Target, a restriction endonuclease domain-containing protein from Micromonosporaceae (possibly one domain of it): MTKMQLYAAARIEWYLLVEPDATDPTRITMWLFRLHGDHYVEHATAGPGQALVSAEPFSIDIATESLILKR

Starting nanobody (VHH), 126 residues: QVQLQESGGGLVAAGGSLRLSCAASGNISSFVLMGWYRQAPGKERELVASIIGGRGILYADSVKGRFTISRDNAKNTVYLAMASLKPEDTAVYYCAATPRPRGHVIRFDADSIDYWGQGTQVTVSS

Co-folded model of the target and the binder:
Amino acid sequence: MTKMQLYAAARIEWYLLVEPDATDPTRITMWLFRLHGDHYVEHATAGPGQALVSAEPFSIDIATESLILKR
Amino acid sequence: QVQLQESGGGLVAAGGSLRLSCAASGNISSFVLMGWYRQAPGKERELVASIIGGRGILYADSVKGRFTISRDNAKNTVYLAMASLKPEDTAVYYCAATPRPRGHVIRFDADSIDYWGQGTQVTVSS
């Protein structure tokens, strides 16, 4: 069972997927997913150098580089 | 096992200010999420403010512009400075932390949080 299937069964309405590039982990892509029925749809997305902007589930404005974890 | 200890709650008049502190037993720079949730009587625990990833900061719309989250890595402490307090801010405030990534997914619902403090009461009188 995939994470999306588990989340939908648990009725998790929103989640944020953060994907660092395999060769350069400072280059991050983000997807904000929203539950629609029993599957997820992409509500917003941002690639490297962009910001994830959304009015839902609350006001979100996060630059992708701000999610880089320090060692 | 991470332990979180809140302090700084209390009774304050509307329009007043408080500063909450959350001391952690572990290195807070490794947390994928650390922040504050609150629960008013009869309501679900809700996000107030969080630091996600390295420097990402999120606020609930109801507190944006009035509350400021910050951290001091040397003291392993996260703060919530609350200004312009309103009676609707009355709640138990909980420190929350997720110290390791769950794949590359971030959730904001309370069920996703690994560690909670015991809570500190904030009461704003009219």

The site includes two target strands, W14 to P20 and S59 to A63, along with helical Y7, E65 and S66 and loop residues I12, F58 and L67 to K70. Initially, the binder's CDR3 pairs its backbone with the first strand, while CDR2 bonds to target S66 and I68 and rests on target F58, I60, I62 and L67. Numbering is sequential along each chain, with no antibody scheme. All structures and binding outcomes here are computational predictions, computed with a model rather than measured.

The first mutant, F108L in CDR3, is expected to be a much weaker binder than the starting design. The phenylalanine lies against target L16 and F58, and with leucine there is no reliable pose to inspect. The starting interface may depend on that hydrophobic contact.

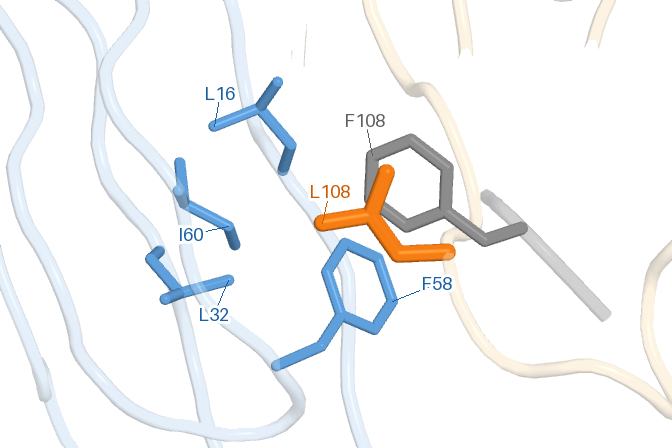
F108L near target L16, L32, F58 and I60, with the old side chain gray, the new one orange and target residues blue. Each close-up shows one of several predicted models, with close polar atoms joined by dashes; the description keeps to bonds found in a majority of the models.

Combining I52F in CDR2 with F108L and D109M in CDR3 scores far below the starting design. Binder I52 sits on target I62 and L67, and D109 only grazes target I12. The model cannot place this mutant with confidence. Since F108L alone has a similar effect, little is learned about the other two mutations.

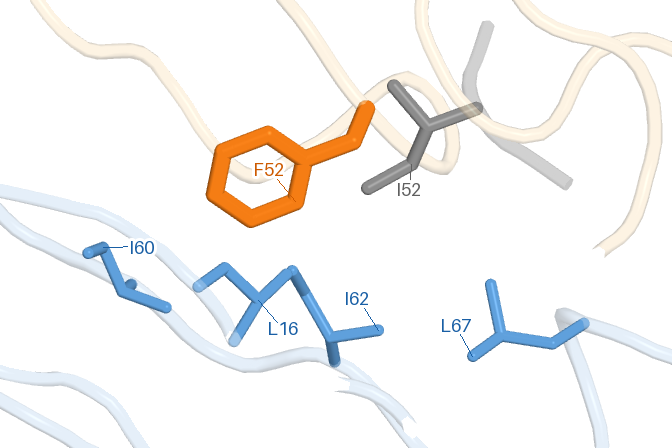
I52F beside target L16, I60, I62 and L67.

G54R and I57T in CDR2, together with H104R in CDR3, are predicted to stabilize the complex greatly, and this mutant becomes the current lead. Binder R54 retains the glycine's backbone bond to target S66 and loses the one to I68, but packs on S66 and bonds to the backbone of E65. Where binder I57 had no steady contact, T57 pairs its backbone with target D61, and binder Y59 now does the same with target S59. Binder R104 keeps the backbone bond to target V18 and trades packing on P20 for packing and a salt bridge with E19. Binder L58 leaves target I62. Extended strand pairing and complementary charge could both help, but no single mutation can take the credit.

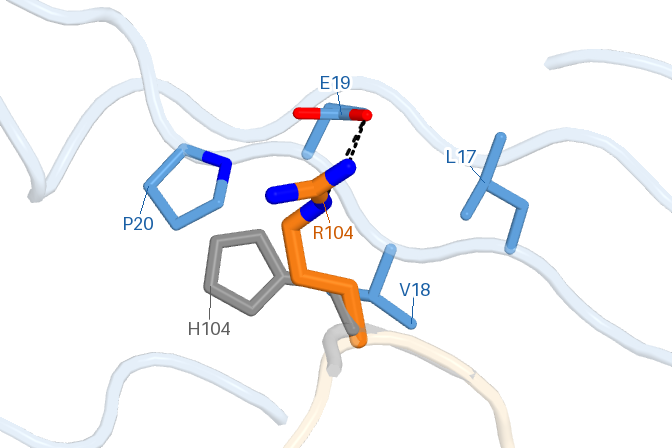
H104R alongside target L17, V18, E19 and P20.

R104W scores below the current lead. Tryptophan preserves the backbone bond to target V18 but packs on P20 in place of E19, and the salt bridge is gone. Binder I106 also loses target L67, so the bulky ring may be shifting the neighboring part of CDR3.

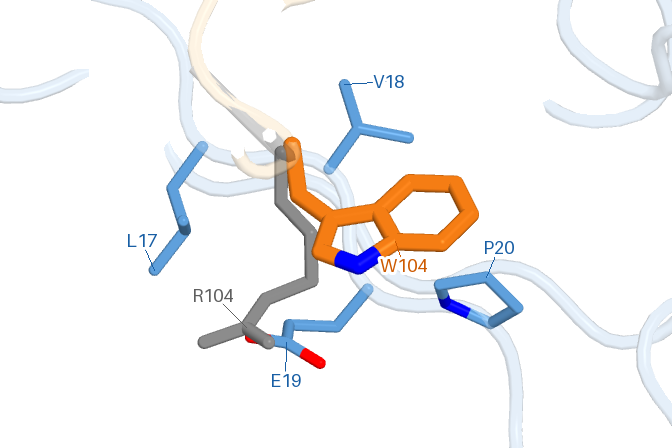
R104W with target L17, V18, E19 and P20.

With I106F, also in CDR3, the nanobody is expected to be a far weaker binder. Both side chains pack on target L16 and keep the backbone bond to it, but phenylalanine meets target V18 where isoleucine reached L67. Binder R100 also stops packing on target L69. This hydrophobic spot seems to suit a compact, branched side chain better than a flat ring.

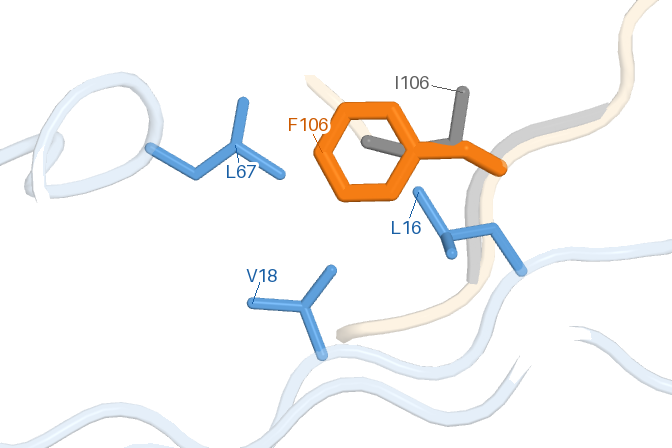
I106F among target L16, V18 and L67.

The CDR3 mutant R100Y scores above the current lead and replaces it. Arginine packs on target L69 and hydrogen bonds to its backbone, whereas tyrosine gives up the bond and rests against both L69 and K70. A neutral ring plausibly suits the leucine and the lysine's hydrocarbon stem, without placing one positive charge near another.

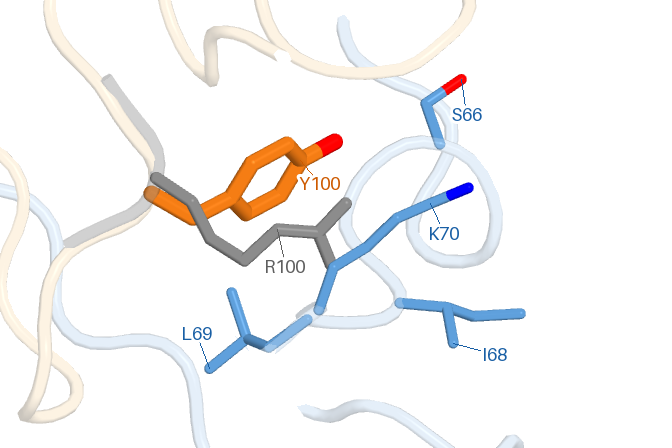
R100Y near target S66, I68, L69 and K70.

R107F in CDR3 is predicted to destabilize the complex. Phenylalanine retains the arginine's packing on target Y7 and I12 and adds Y15, while binder L58 regains target I62. These added contacts do not explain the decline.

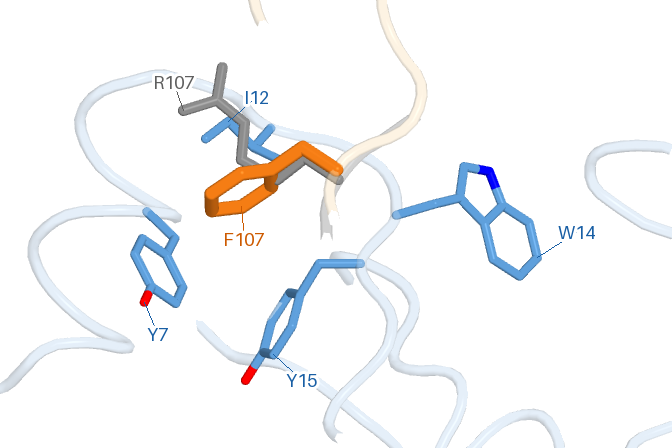
R107F next to target Y7, I12, W14 and Y15.

A mutant carrying R54E, R104L and D109E scores far below the current lead. Binder E54 exchanges packing on target S66 for a salt bridge with K70, L104 loses the bridge to target E19 and packs on V18 and P20, and E109 settles against target I12. Meanwhile binder R107 loses target Y7 and binder F108 loses target L16. The new contacts apparently fail to offset the losses, though the cost cannot be assigned to one mutation.

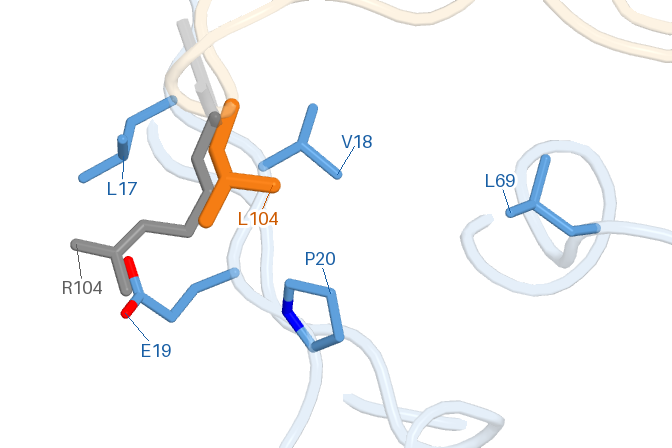
R104L facing target L17 to P20 and L69.

R55S and L58V in CDR2, with I113M in CDR3, give what is expected to be a weaker binder. Position 55 swaps a salt bridge with target E65 for a hydrogen bond to S66. Valine touches target F58 and I60 as leucine did, and position 113 has no steady contact before or after. The missing charge pair is a plausible cause, but so is the shorter side chain at 58.

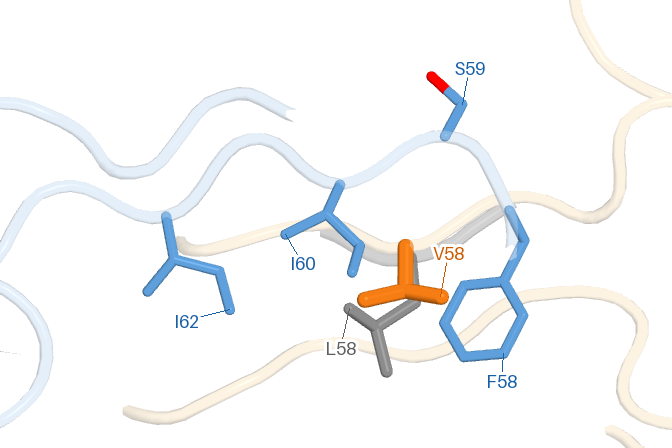
L58V against target F58, S59, I60 and I62.

Together, R104V, V105Y and F108N are predicted to destabilize the complex severely. In the current lead, these CDR3 positions contact target E19, Y7 and Y15, and L16 and F58, respectively. The mutant removes a charge, enlarges a small packing residue and puts a polar amide on a hydrophobic patch. It yields no trustworthy pose, and the effects cannot be separated.

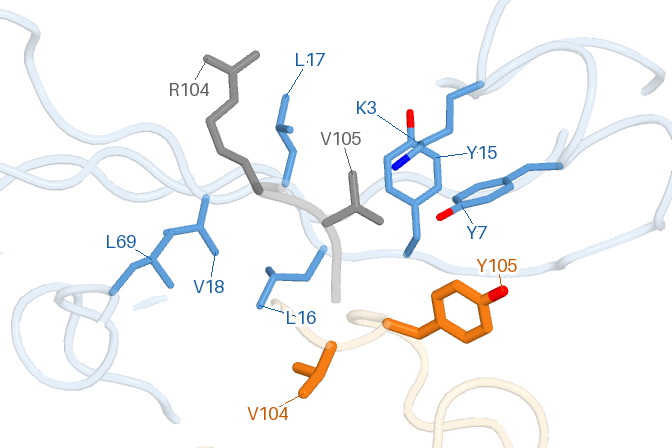
R104V and V105Y laid onto the earlier design's pose, near target K3, Y7, Y15, L16 to V18 and L69.

G103P in CDR3 scores far below the current lead. Glycine only brushes target L69 and proline only brushes target K3, so contacts say little. Proline may deny the loop a backbone shape it needs just before pairing with the target strand.

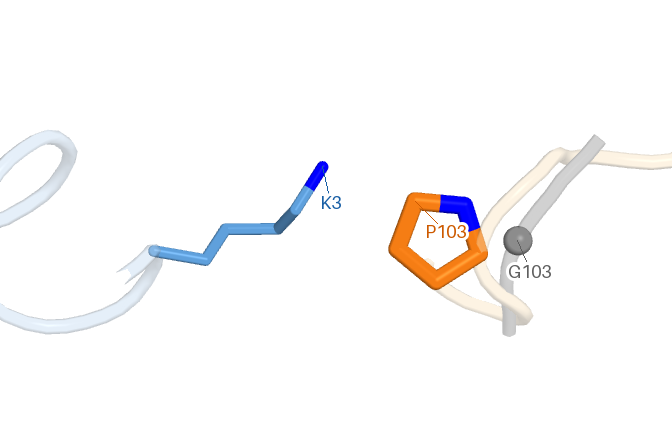
G103P near target K3.

F108L, now made on the current lead, is expected to give a stronger binder, and it is carried forward. Leucine trades the ring's packing on target L16 and F58 for light contact with W14, L32, F58 and I60. Elsewhere, binder R55 gains packing on target S66 and binder P101 on target L69. The same mutation scored far below the starting design, so its effect depends on the four mutations adopted since. Perhaps they anchor the nanobody well enough for a smaller side chain to let it settle.

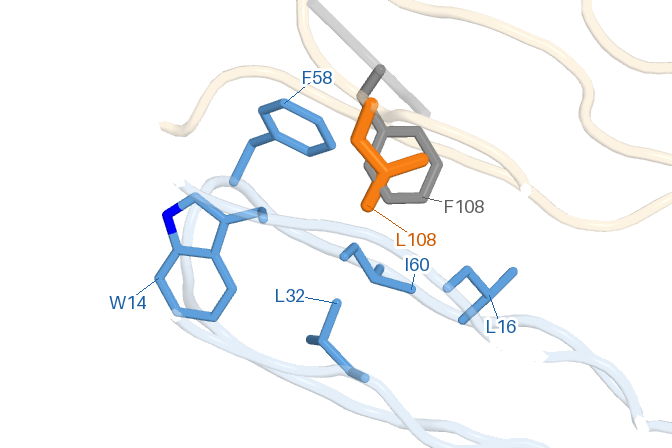
F108L among target W14, L16, L32, F58 and I60.

The combination of I52L, L58E and R104K is predicted to be strongly destabilizing. No dependable pose emerges. Lysine preserves the charge facing target E19, and leucine preserves the hydrophobic character next to target I62 and L67, though not the shape. Glutamate puts a charge where binder L58 covers target F58 and I60, making it the chemical suspect, although it is not tested alone.

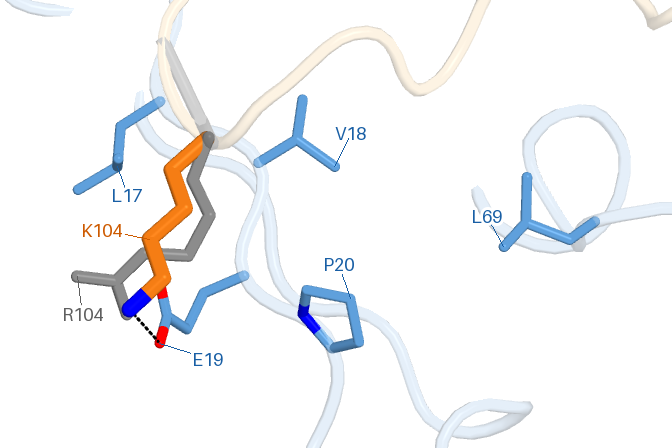
R104K by target L17 to P20 and L69.

R54Q scores about level with the current lead, which keeps its arginine. Glutamine makes the same backbone bond and packing contact with target S66, suggesting that positive charge is dispensable at this CDR2 position.

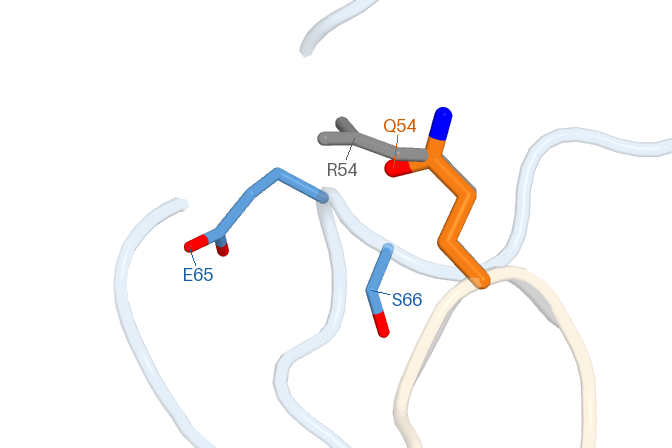
R54Q beside target E65 and S66.

With R104E, the nanobody is expected to be a weaker binder. The backbone bond to target V18 and packing on E19 survive, but the salt bridge becomes a close, probably repulsive, meeting of two negative charges. Binder R55 and P101 also lose their packing on target S66 and L69.

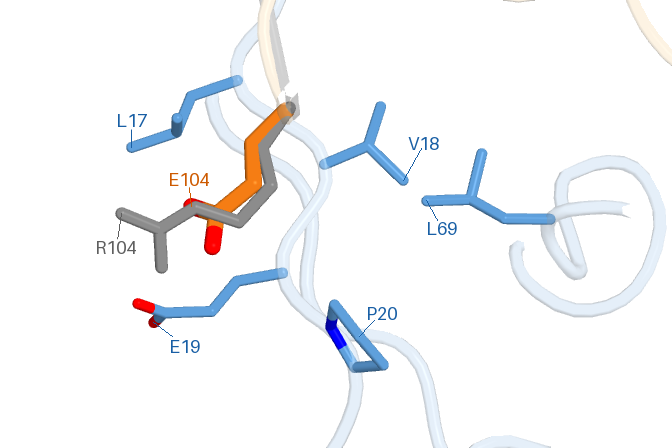
R104E opposite target L17 to P20 and L69.

R104P leaves predicted stability essentially unchanged, and the current lead stays. Proline gives up the salt bridge and packing with target E19, packs on L17 instead, and still bonds to the backbone of V18, which it can do through its carbonyl. The salt bridge therefore appears replaceable, perhaps because the new packing or a stiffer loop compensates.

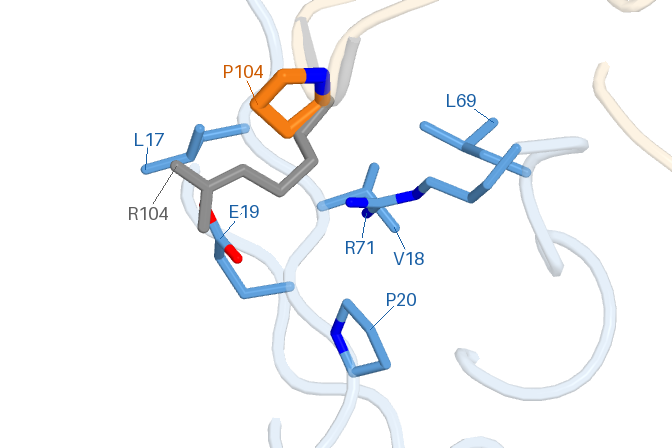
R104P with target L17 to P20, L69 and R71.

T57I, R104H and L108F, which restore three starting residues, score far below the current lead. Binder positions 57 and 59 lose their backbone bonds to target D61 and S59, binder K64 loses its bond to S59, and R54 stops packing on target S66. Histidine moves from target E19 to P20, and phenylalanine again packs on target L16 and F58. A few other contacts form, including binder L58 on target I62, but they apparently cannot replace the strand pairing and other losses.

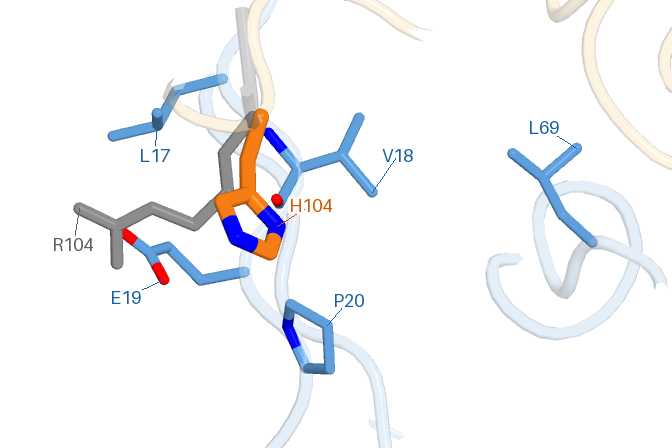
R104H near target L17 to P20 and L69.

V32L in CDR1 is predicted to destabilize the complex sharply. Valine lightly touches target L67 and L69, and leucine only L67. Three other contacts disappear: binder R55 on target S66, P101 on L69 and I106 on L67. The larger side chain may be disturbing how the other two loops sit.

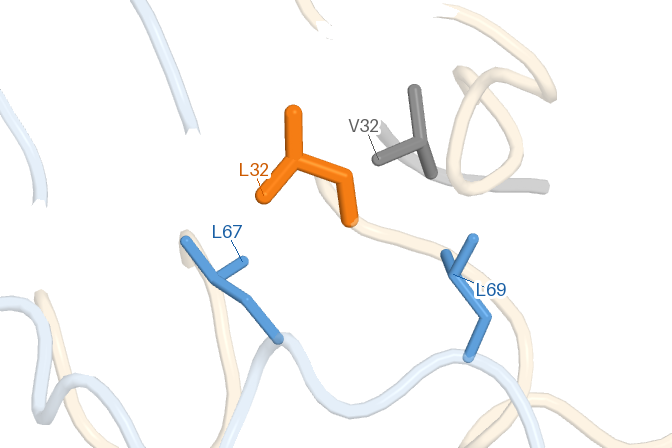
V32L next to target L67 and L69.

A mutant with G53L, Y100K and D109Q is expected to be a much weaker binder. Its pose is too uncertain to read. Binder G53 in CDR2 skims target S66 and L67, where leucine might not fit, and lysine replaces the ring next to target K70 with a like charge. Binder D109 has only marginal contact with target I12. None of these mutations is isolated.

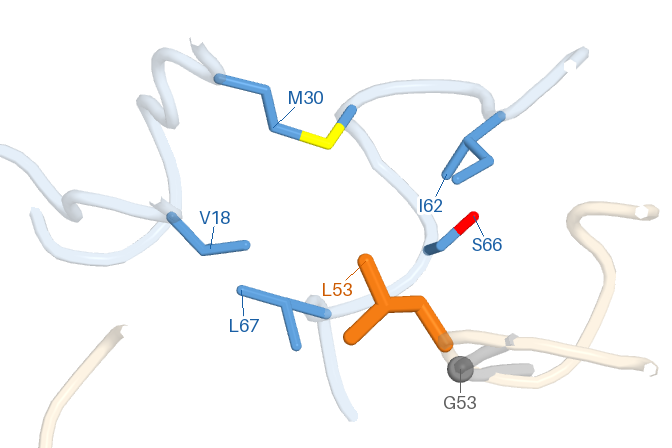
G53L near target V18, M30, I62, S66 and L67.

The best design overall carries G54R, I57T, R100Y, H104R and F108L. It scores far above the start and has a confidently predicted interface.

Final sequence: QVQLQESGGGLVAAGGSLRLSCAASGNISSFVLMGWYRQAPGKERELVASIIGRRGTLYADSVKGRFTISRDNAKNTVYLAMASLKPEDTAVYYCAATPYPRGRVIRLDADSIDYWGQGTQVTVSS

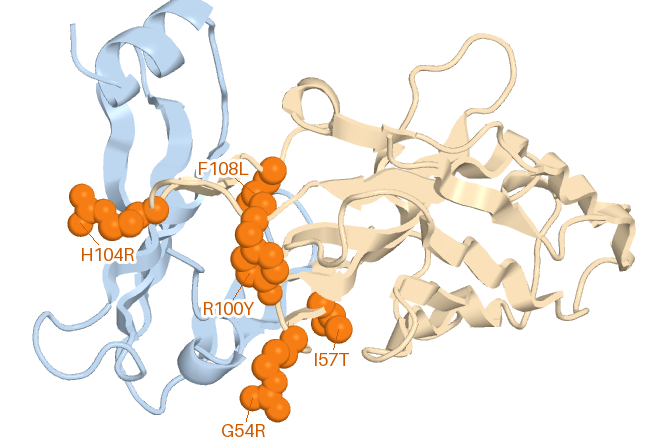
The whole final complex, with the target pale blue, the binder pale orange and side chains that differ from the start as orange spheres.

The predictions favor a binder that pairs its backbone with both target strands: positions 104 and 106 with target V18 and L16, and positions 57 and 59 with target D61 and S59. Around these bonds, the favored design uses aliphatic side chains, with I106 on target L16 and L67, I52 on target I62 and L67, L58 on target F58 and I60, and V105 on target Y7 and Y15. Tyrosine at 100 suits target L69 and K70. Leucine at 108 is preferred to phenylalanine only once the other adopted mutations are present.

The model favors keeping binder R107 against target Y7 and I12 and, less certainly, R55 opposite target E65. Position 54 accepts arginine or glutamine, and 104 accepts arginine or proline. The predictions argue against glutamate or tryptophan at 104, phenylalanine at 106 or 107, and, on weaker evidence, a charge at 58. They also favor leaving binder V32 and G103 alone, since changing either carries a large predicted cost even though they hardly contact the target.